# Side-chain swaps in a nanobody against a DUF2283 protein

The target is a DUF2283 domain-containing protein from the Asgard group.

Target sequence: MNISYDRVADALYIKFSNENIAESDEISDGIILDYNKDGKIIGIEILNYSKRNIDLNKLIMLHEEEIVAEVAVCR

Starting nanobody, numbered sequentially along the chain: QVQLVESGGGLVQAGDSLRLACAASGITFSIYNMGWFRQAPGKEREYIARIGFNGKPTYYADSVKGRYTISRDNAKNTAYLQMNSLKPEDTANYYCAAATILYLPPSEEGYAYWGQGTQVTVSS

The predicted pose of the binder on its target:
Amino acid sequence: MNISYDRVADALYIKFSNENIAESDEISDGIILDYNKDGKIIGIEILNYSKRNIDLNKLIMLHEEEIVAEVAVCR
Amino acid sequence: QVQLVESGGGLVQAGDSLRLACAASGITFSIYNMGWFRQAPGKEREYIARIGFNGKPTYYADSVKGRYTISRDNAKNTAYLQMNSLKPEDTANYYCAAATILYLPPSEEGYAYWGQGTQVTVSS
Repeated sequence: MNISYDRVADALYIKFSNENIAESDEISDGIILDYNKDGKIIGIEILNYSKRNIDLNKLIMLHEEEIVAEVAVCR
Repeated sequence: QVQLVESGGGLVQAGDSLRLACAASGITFSIYNMGWFRQAPGKEREYIARIGFNGKPTYYADSVKGRYTISRDNAKNTAYLQMNSLKPEDTANYYCAAATILYLPPSEEGYAYWGQGTQVTVSS
């Protein structure tokens, strides 16, 4: 798992796999789930990260399923 | 233990509407992606619609696009398929299916949980 933050774009990227993105789904404004060709999640894109109540220290301690579930409840 | 139960099938006439429901139990429904499939006698199962856990429809088959609407009510743990302008060729056993948020399945292989089906018969 690789996590990166783009300070200029205010975007957090959570990458679970180096596979190519086949489909992306914006599940809420500025939160995007990326999937491979088999429909498996490979990454999460979070725009306007600094304006959200998302605790990065908590996320880095979680497994993939827990991370996706945590982000999925964010509005 | 995930359990999916379809309901709302029956015998209708061509041009009628019908609403199918898929009641889920044993899961946190709000974090599952849902799909609807159908299988007519002697045919392969057809993927007809998919809705994300967030309530956004993400797929419709060309055969039903414009006539069918997938939806969900997370408070009731239920997914729906609204079927309008029904045709005899829509006659099939209809199945709902569920996948965790780790999957947004492009085909039936990605769905882990399945209902037992509800029969829809459309007469002329």

Nothing here has been assayed: all structures and effects on binding are a model's predictions.

## CDR3 and the CDR2 salt bridges

Round 1 makes the swap L104W. Predicted recognition of the target is far poorer than in the baseline, the best design so far. Leu104, in the binder's CDR3, rests against target Glu23 and Tyr35 while its backbone hydrogen-bonds to that of Gly39. With tryptophan, no reliable binding arrangement emerges, perhaps because the indole is too bulky for this site.

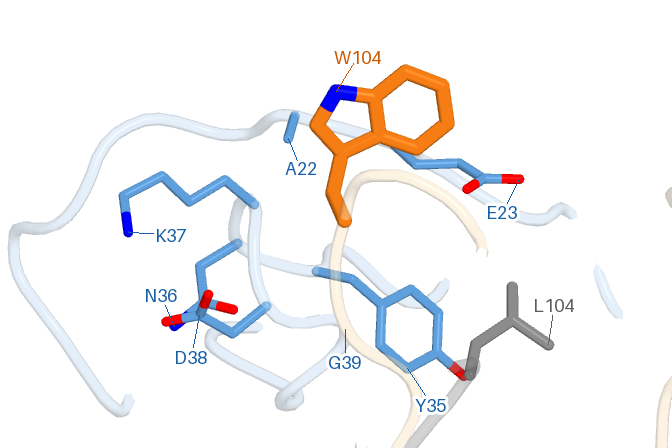
L104W laid onto the earlier pose near Glu23, Tyr35 and Gly39, with the old side chain gray, the new one orange and target residues blue. Throughout, dashed lines are the polar contacts of just the one model drawn; the text counts only contacts that most of the models share.

For R50H+I101V, in round 2, the predicted outcome is a large loss of affinity. Arg50 in CDR2 forms a salt bridge with target Glu23, and Ile101 in CDR3 lies against the target's helical Val68 and Ala69. Histidine is shorter than arginine and mostly neutral, while valine offers less nonpolar surface than isoleucine. Either could explain why the variant finds no dependable pose.

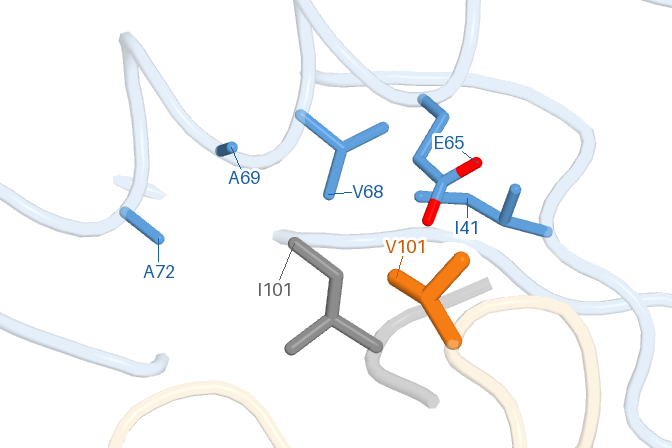
I101V laid onto the earlier pose, near target Val68 and Ala69.

Round 3 tests L102I, and the variant is predicted to bind more strongly than the baseline. Both residues make a backbone-to-backbone hydrogen bond with target Ile41 and pack against Ile41, Glu65 and Val68. These contacts do not explain the gain, although a β-branched side chain may steady the backbone. L102I is carried forward.

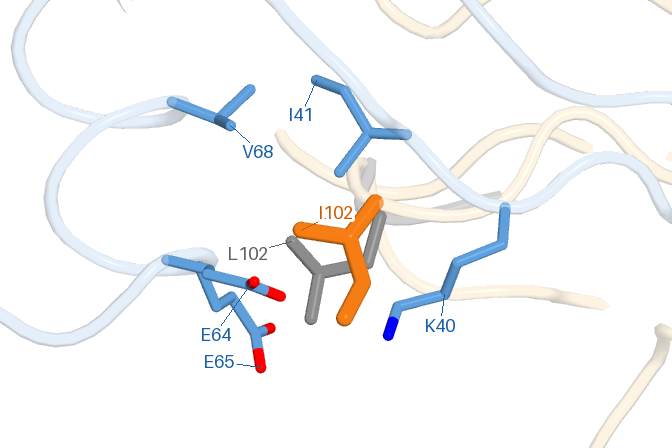
L102I beside target Ile41, Glu65 and Val68.

In round 4, K56R presumably makes the binder far inferior to the baseline in modelled binding. Lys56 in CDR2 pairs with target Asp25. Arginine keeps the positive charge, yet the complex can no longer be placed with confidence, so charge alone does not account for the result.

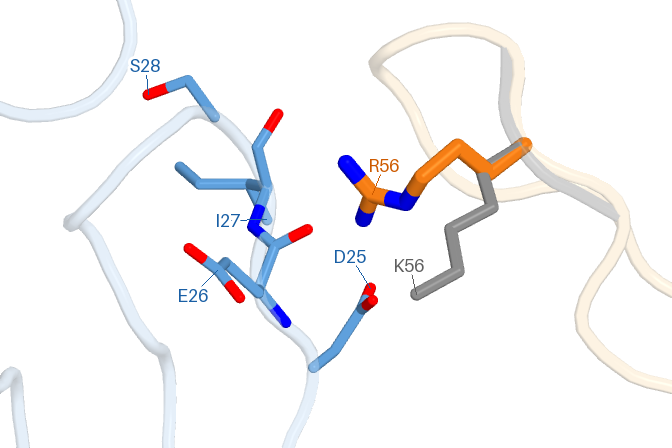
K56R laid onto the earlier pose, near target Asp25.

## The aliphatic side chains of CDR3

The I101F variant of round 5 is predicted to lose much of its affinity. The binder's Ile101 sits against target Val68, whereas phenylalanine yields no trustworthy pose. A rigid ring may fit this helical surface less well than a compact aliphatic group.

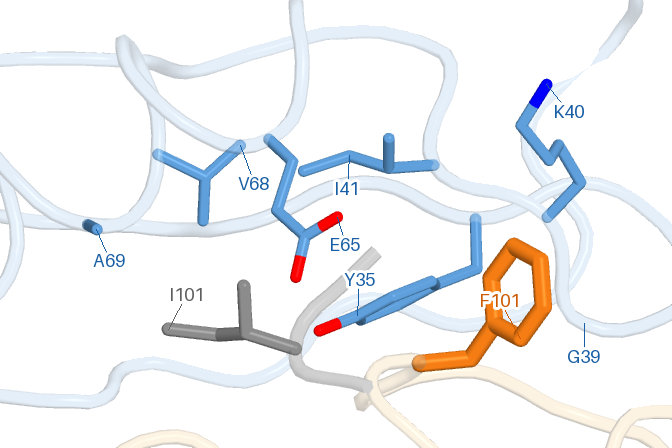
I101F laid onto the earlier pose, near target Glu65, Val68 and Ala69.

With L104V, in round 6, computed recognition is far poorer than in the baseline. The model cannot settle on a complex to replace the one in which Leu104 meets target Glu23, Tyr35 and Gly39. Valine is shorter and branches closer to the backbone, so it may fall short of the surface leucine reaches.

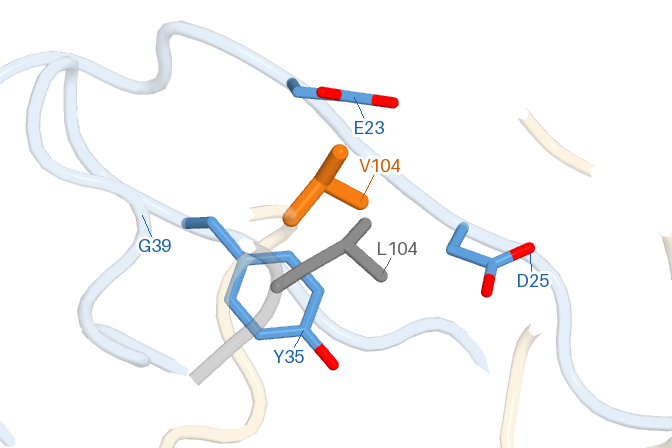
L104V laid onto the earlier pose, near target Glu23, Tyr35 and Gly39.

Round 7 tries L104I, for which the prediction is a steep drop in affinity. Isoleucine matches leucine in size, but again the binder's placement is uncertain. Since larger, smaller and isomeric replacements all fare badly, the site beside target Tyr35 seems to select for leucine's particular shape.

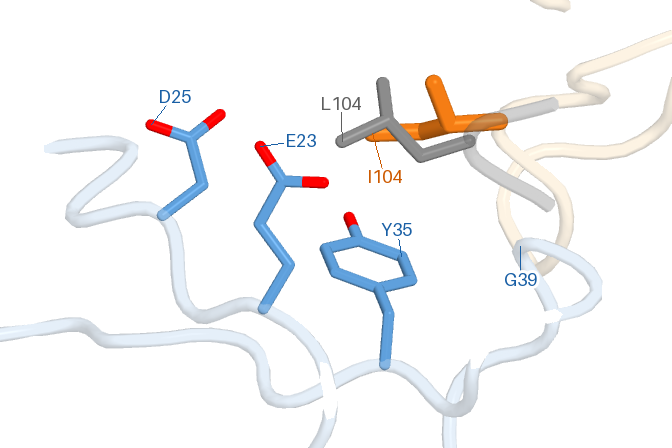
L104I beside target Glu23, Tyr35 and Gly39.

## CDR2 at the target's strand

Round 8 introduces N54S, and the variant is expected to bind more strongly than the baseline. The binder's Asn54 packs against target Ile27 and hydrogen-bonds to its backbone. Serine keeps the packing without the bond, and the neighboring Phe53 gains a contact with target Leu33. The smaller residue may let the ring settle further onto this hydrophobic patch. N54S joins the baseline.

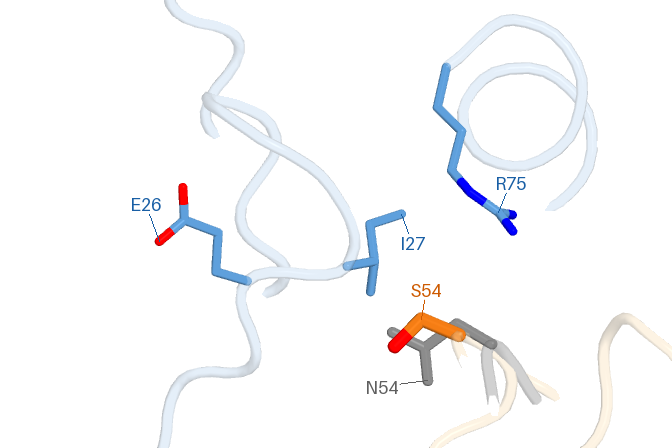
N54S beside target Glu26, Ile27 and Arg75.

G52R, in round 9, is predicted to leave the binder far inferior to the baseline. The binder's Gly52 only grazes target Asp25, while arginine forms a salt bridge with it and packs against Ile27. However, the pose shifts: Phe53 loses target Ile27 and Leu33, and Ser54 loses Ile27. The new ion pair apparently cannot repay the packing it displaces.

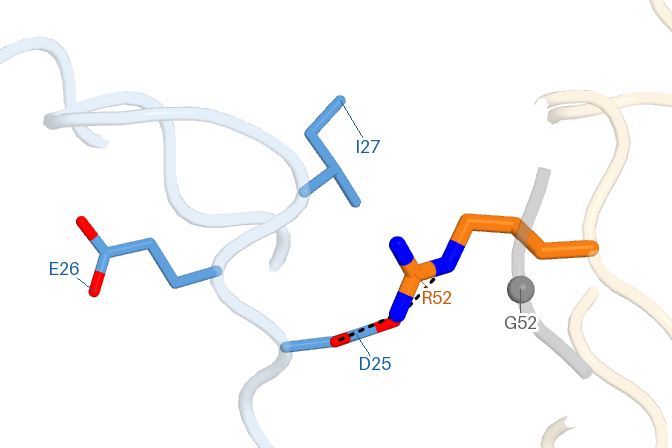
G52R beside target Asp25, Glu26 and Ile27.

## CDR3 along the target's loop

The I102L+L104F variant of round 10 suffers a large predicted loss of affinity. In the baseline these two binder positions make backbone hydrogen bonds to target Ile41 and Gly39, but the variant has no credible pose. Leucine at 102 supported the starting complex, which makes Phe104 the likelier cause, though it is not tested alone.

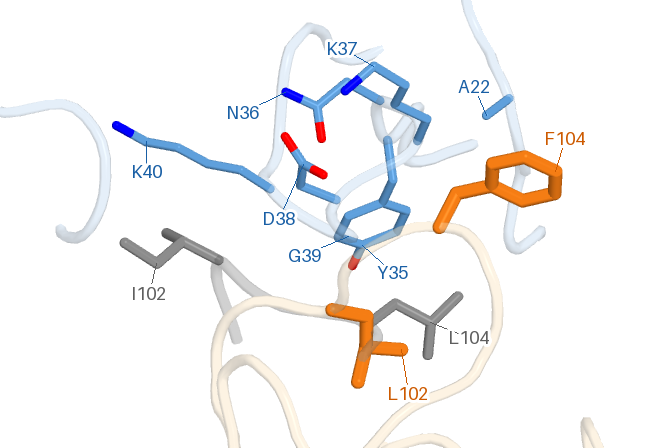
I102L+L104F laid onto the earlier pose, near target Tyr35, Gly39 and Lys40.

In round 11, I102T+L104G gives far poorer predicted recognition than the baseline, with no well-defined complex. Threonine puts a hydroxyl where Ile102 meets target Ile41 and Val68, and glycine removes the side chain that lies against target Tyr35. Both reduce hydrophobic surface, and their effects cannot be separated.

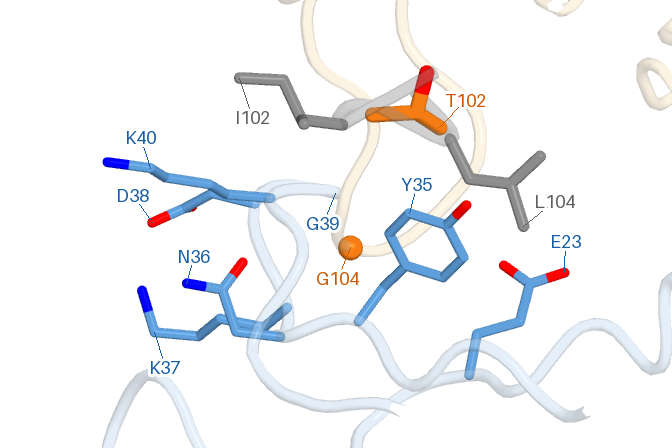
I102T+L104G laid onto the earlier pose, near target Glu23, Tyr35 and Gly39.

For I102F, in round 12, the computed outcome is a loss of affinity. Phenylalanine retains the backbone bond to target Ile41 and the packing against Ile41, Glu65 and Val68. The unchanged contacts leave the decline unexplained, but the position evidently accommodates a ring while favoring isoleucine.

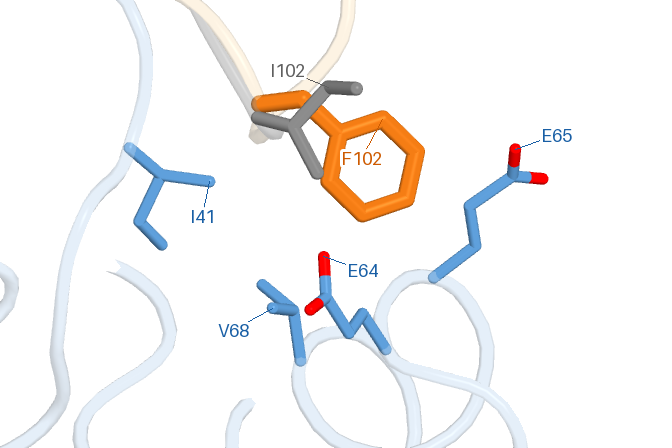
I102F beside target Ile41, Glu65 and Val68.

## Charged and peripheral positions

Round 13 combines I31T+K56R, and the variant is predicted to bind more strongly than the baseline. Ile31 in CDR1 just brushes target Ala69, while threonine makes no persistent contact. Arg56 preserves the salt bridge that lysine makes with target Asp25. K56R fared very badly in round 4, before Ser54 and Thr31 were present, so its effect may depend on the surrounding sequence. Neither swap can take sole credit, and both are carried forward.

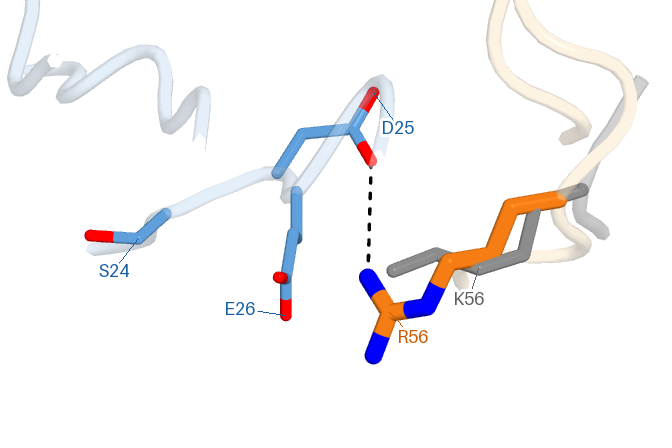
K56R beside target Ser24, Asp25 and Glu26.

In round 14, T100D makes the binder far inferior to the baseline in expected binding. Thr100 in CDR3 has only a glancing contact with target Glu65, and with aspartate the pose becomes unreliable. Repulsion between the two carboxylates is a plausible reason, as is a disturbed loop conformation.

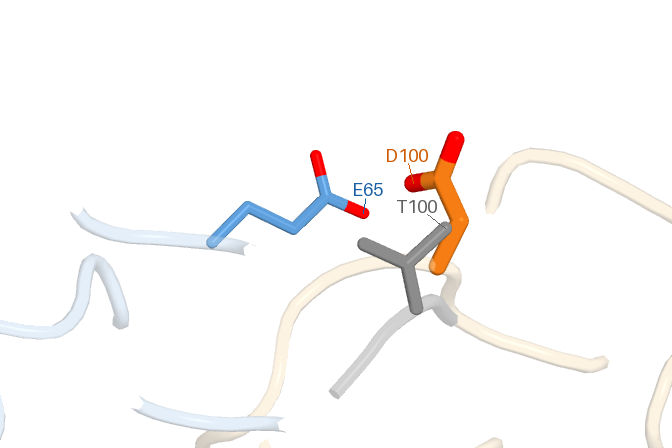
T100D laid onto the earlier pose, near target Glu65.

The R50H+T100R variant of round 15 is predicted to lose affinity heavily, and no convincing complex forms. Arg100 could in principle complement target Glu65, but the same variant gives up Arg50, the partner of target Glu23. Both variants containing R50H do badly, which suggests that this salt bridge matters without isolating its contribution.

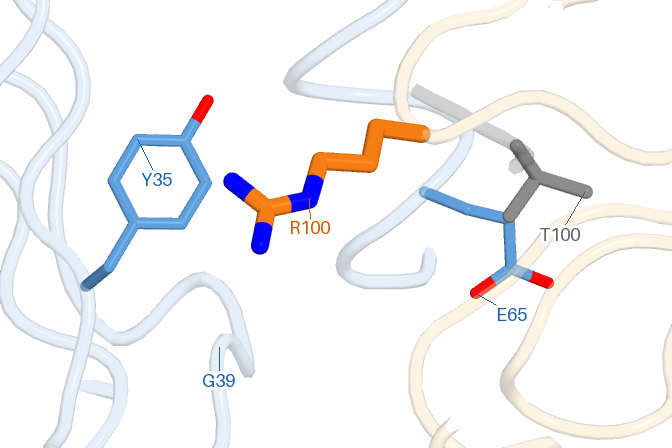
T100R with target Tyr35, Gly39 and Glu65.

With R56H, in round 16, modelled recognition is poorer than in the baseline. The salt bridge to target Asp25 becomes a hydrogen bond, and the binder's Ile101 picks up a contact with target Glu65. That extra packing seems insufficient to offset the lost charge pairing.

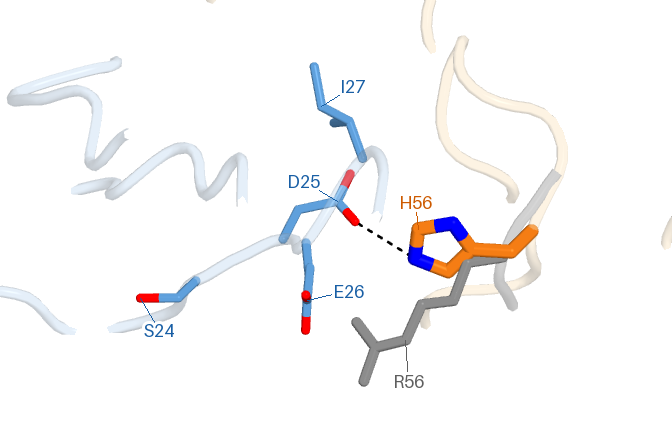
R56H beside target Ser24, Asp25 and Ile27.

## What the target asks of a binder

The best design is the round 13 variant, carrying I31T+N54S+K56R+L102I. It has a confidently modelled interface and is predicted to bind far better than the starting nanobody.

Its sequence: QVQLVESGGGLVQAGDSLRLACAASGITFSTYNMGWFRQAPGKEREYIARIGFSGRPTYYADSVKGRYTISRDNAKNTAYLQMNSLKPEDTANYYCAAATIIYLPPSEEGYAYWGQGTQVTVSS

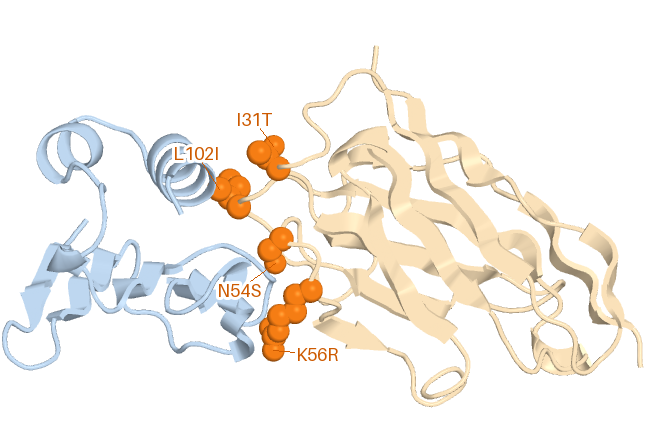
The whole final complex, with the target pale blue, the binder pale orange and the side chains that differ from the start as orange spheres.

In CDR3, the predictions favor aliphatic side chains of specific shapes: Ile101 against target Val68, Ile102 against Ile41, Glu65 and Val68, and Leu104 against Glu23 and Tyr35. Backbone hydrogen bonds tie binder positions 102 and 104 to target Ile41 and Gly39. The binder's Tyr103 and Pro106, never varied, add packing against target Lys40 and Asp38, respectively.

In CDR2, they favor positive charges at 50 and 56, facing target Glu23 and Asp25, with Arg56 succeeding in the company of Thr31 and Ser54. The small residues Gly52 and Ser54 appear to leave room for Phe53 to lie across target Ile27, Leu33, Ala72 and Arg75.

The predictions argue against replacing Leu104, even with its isomer, and against phenylalanine at 101 or 102, aspartate at 100 and histidine at 56. They also disfavor arginine at 52, where an added salt bridge comes at the expense of existing hydrophobic packing.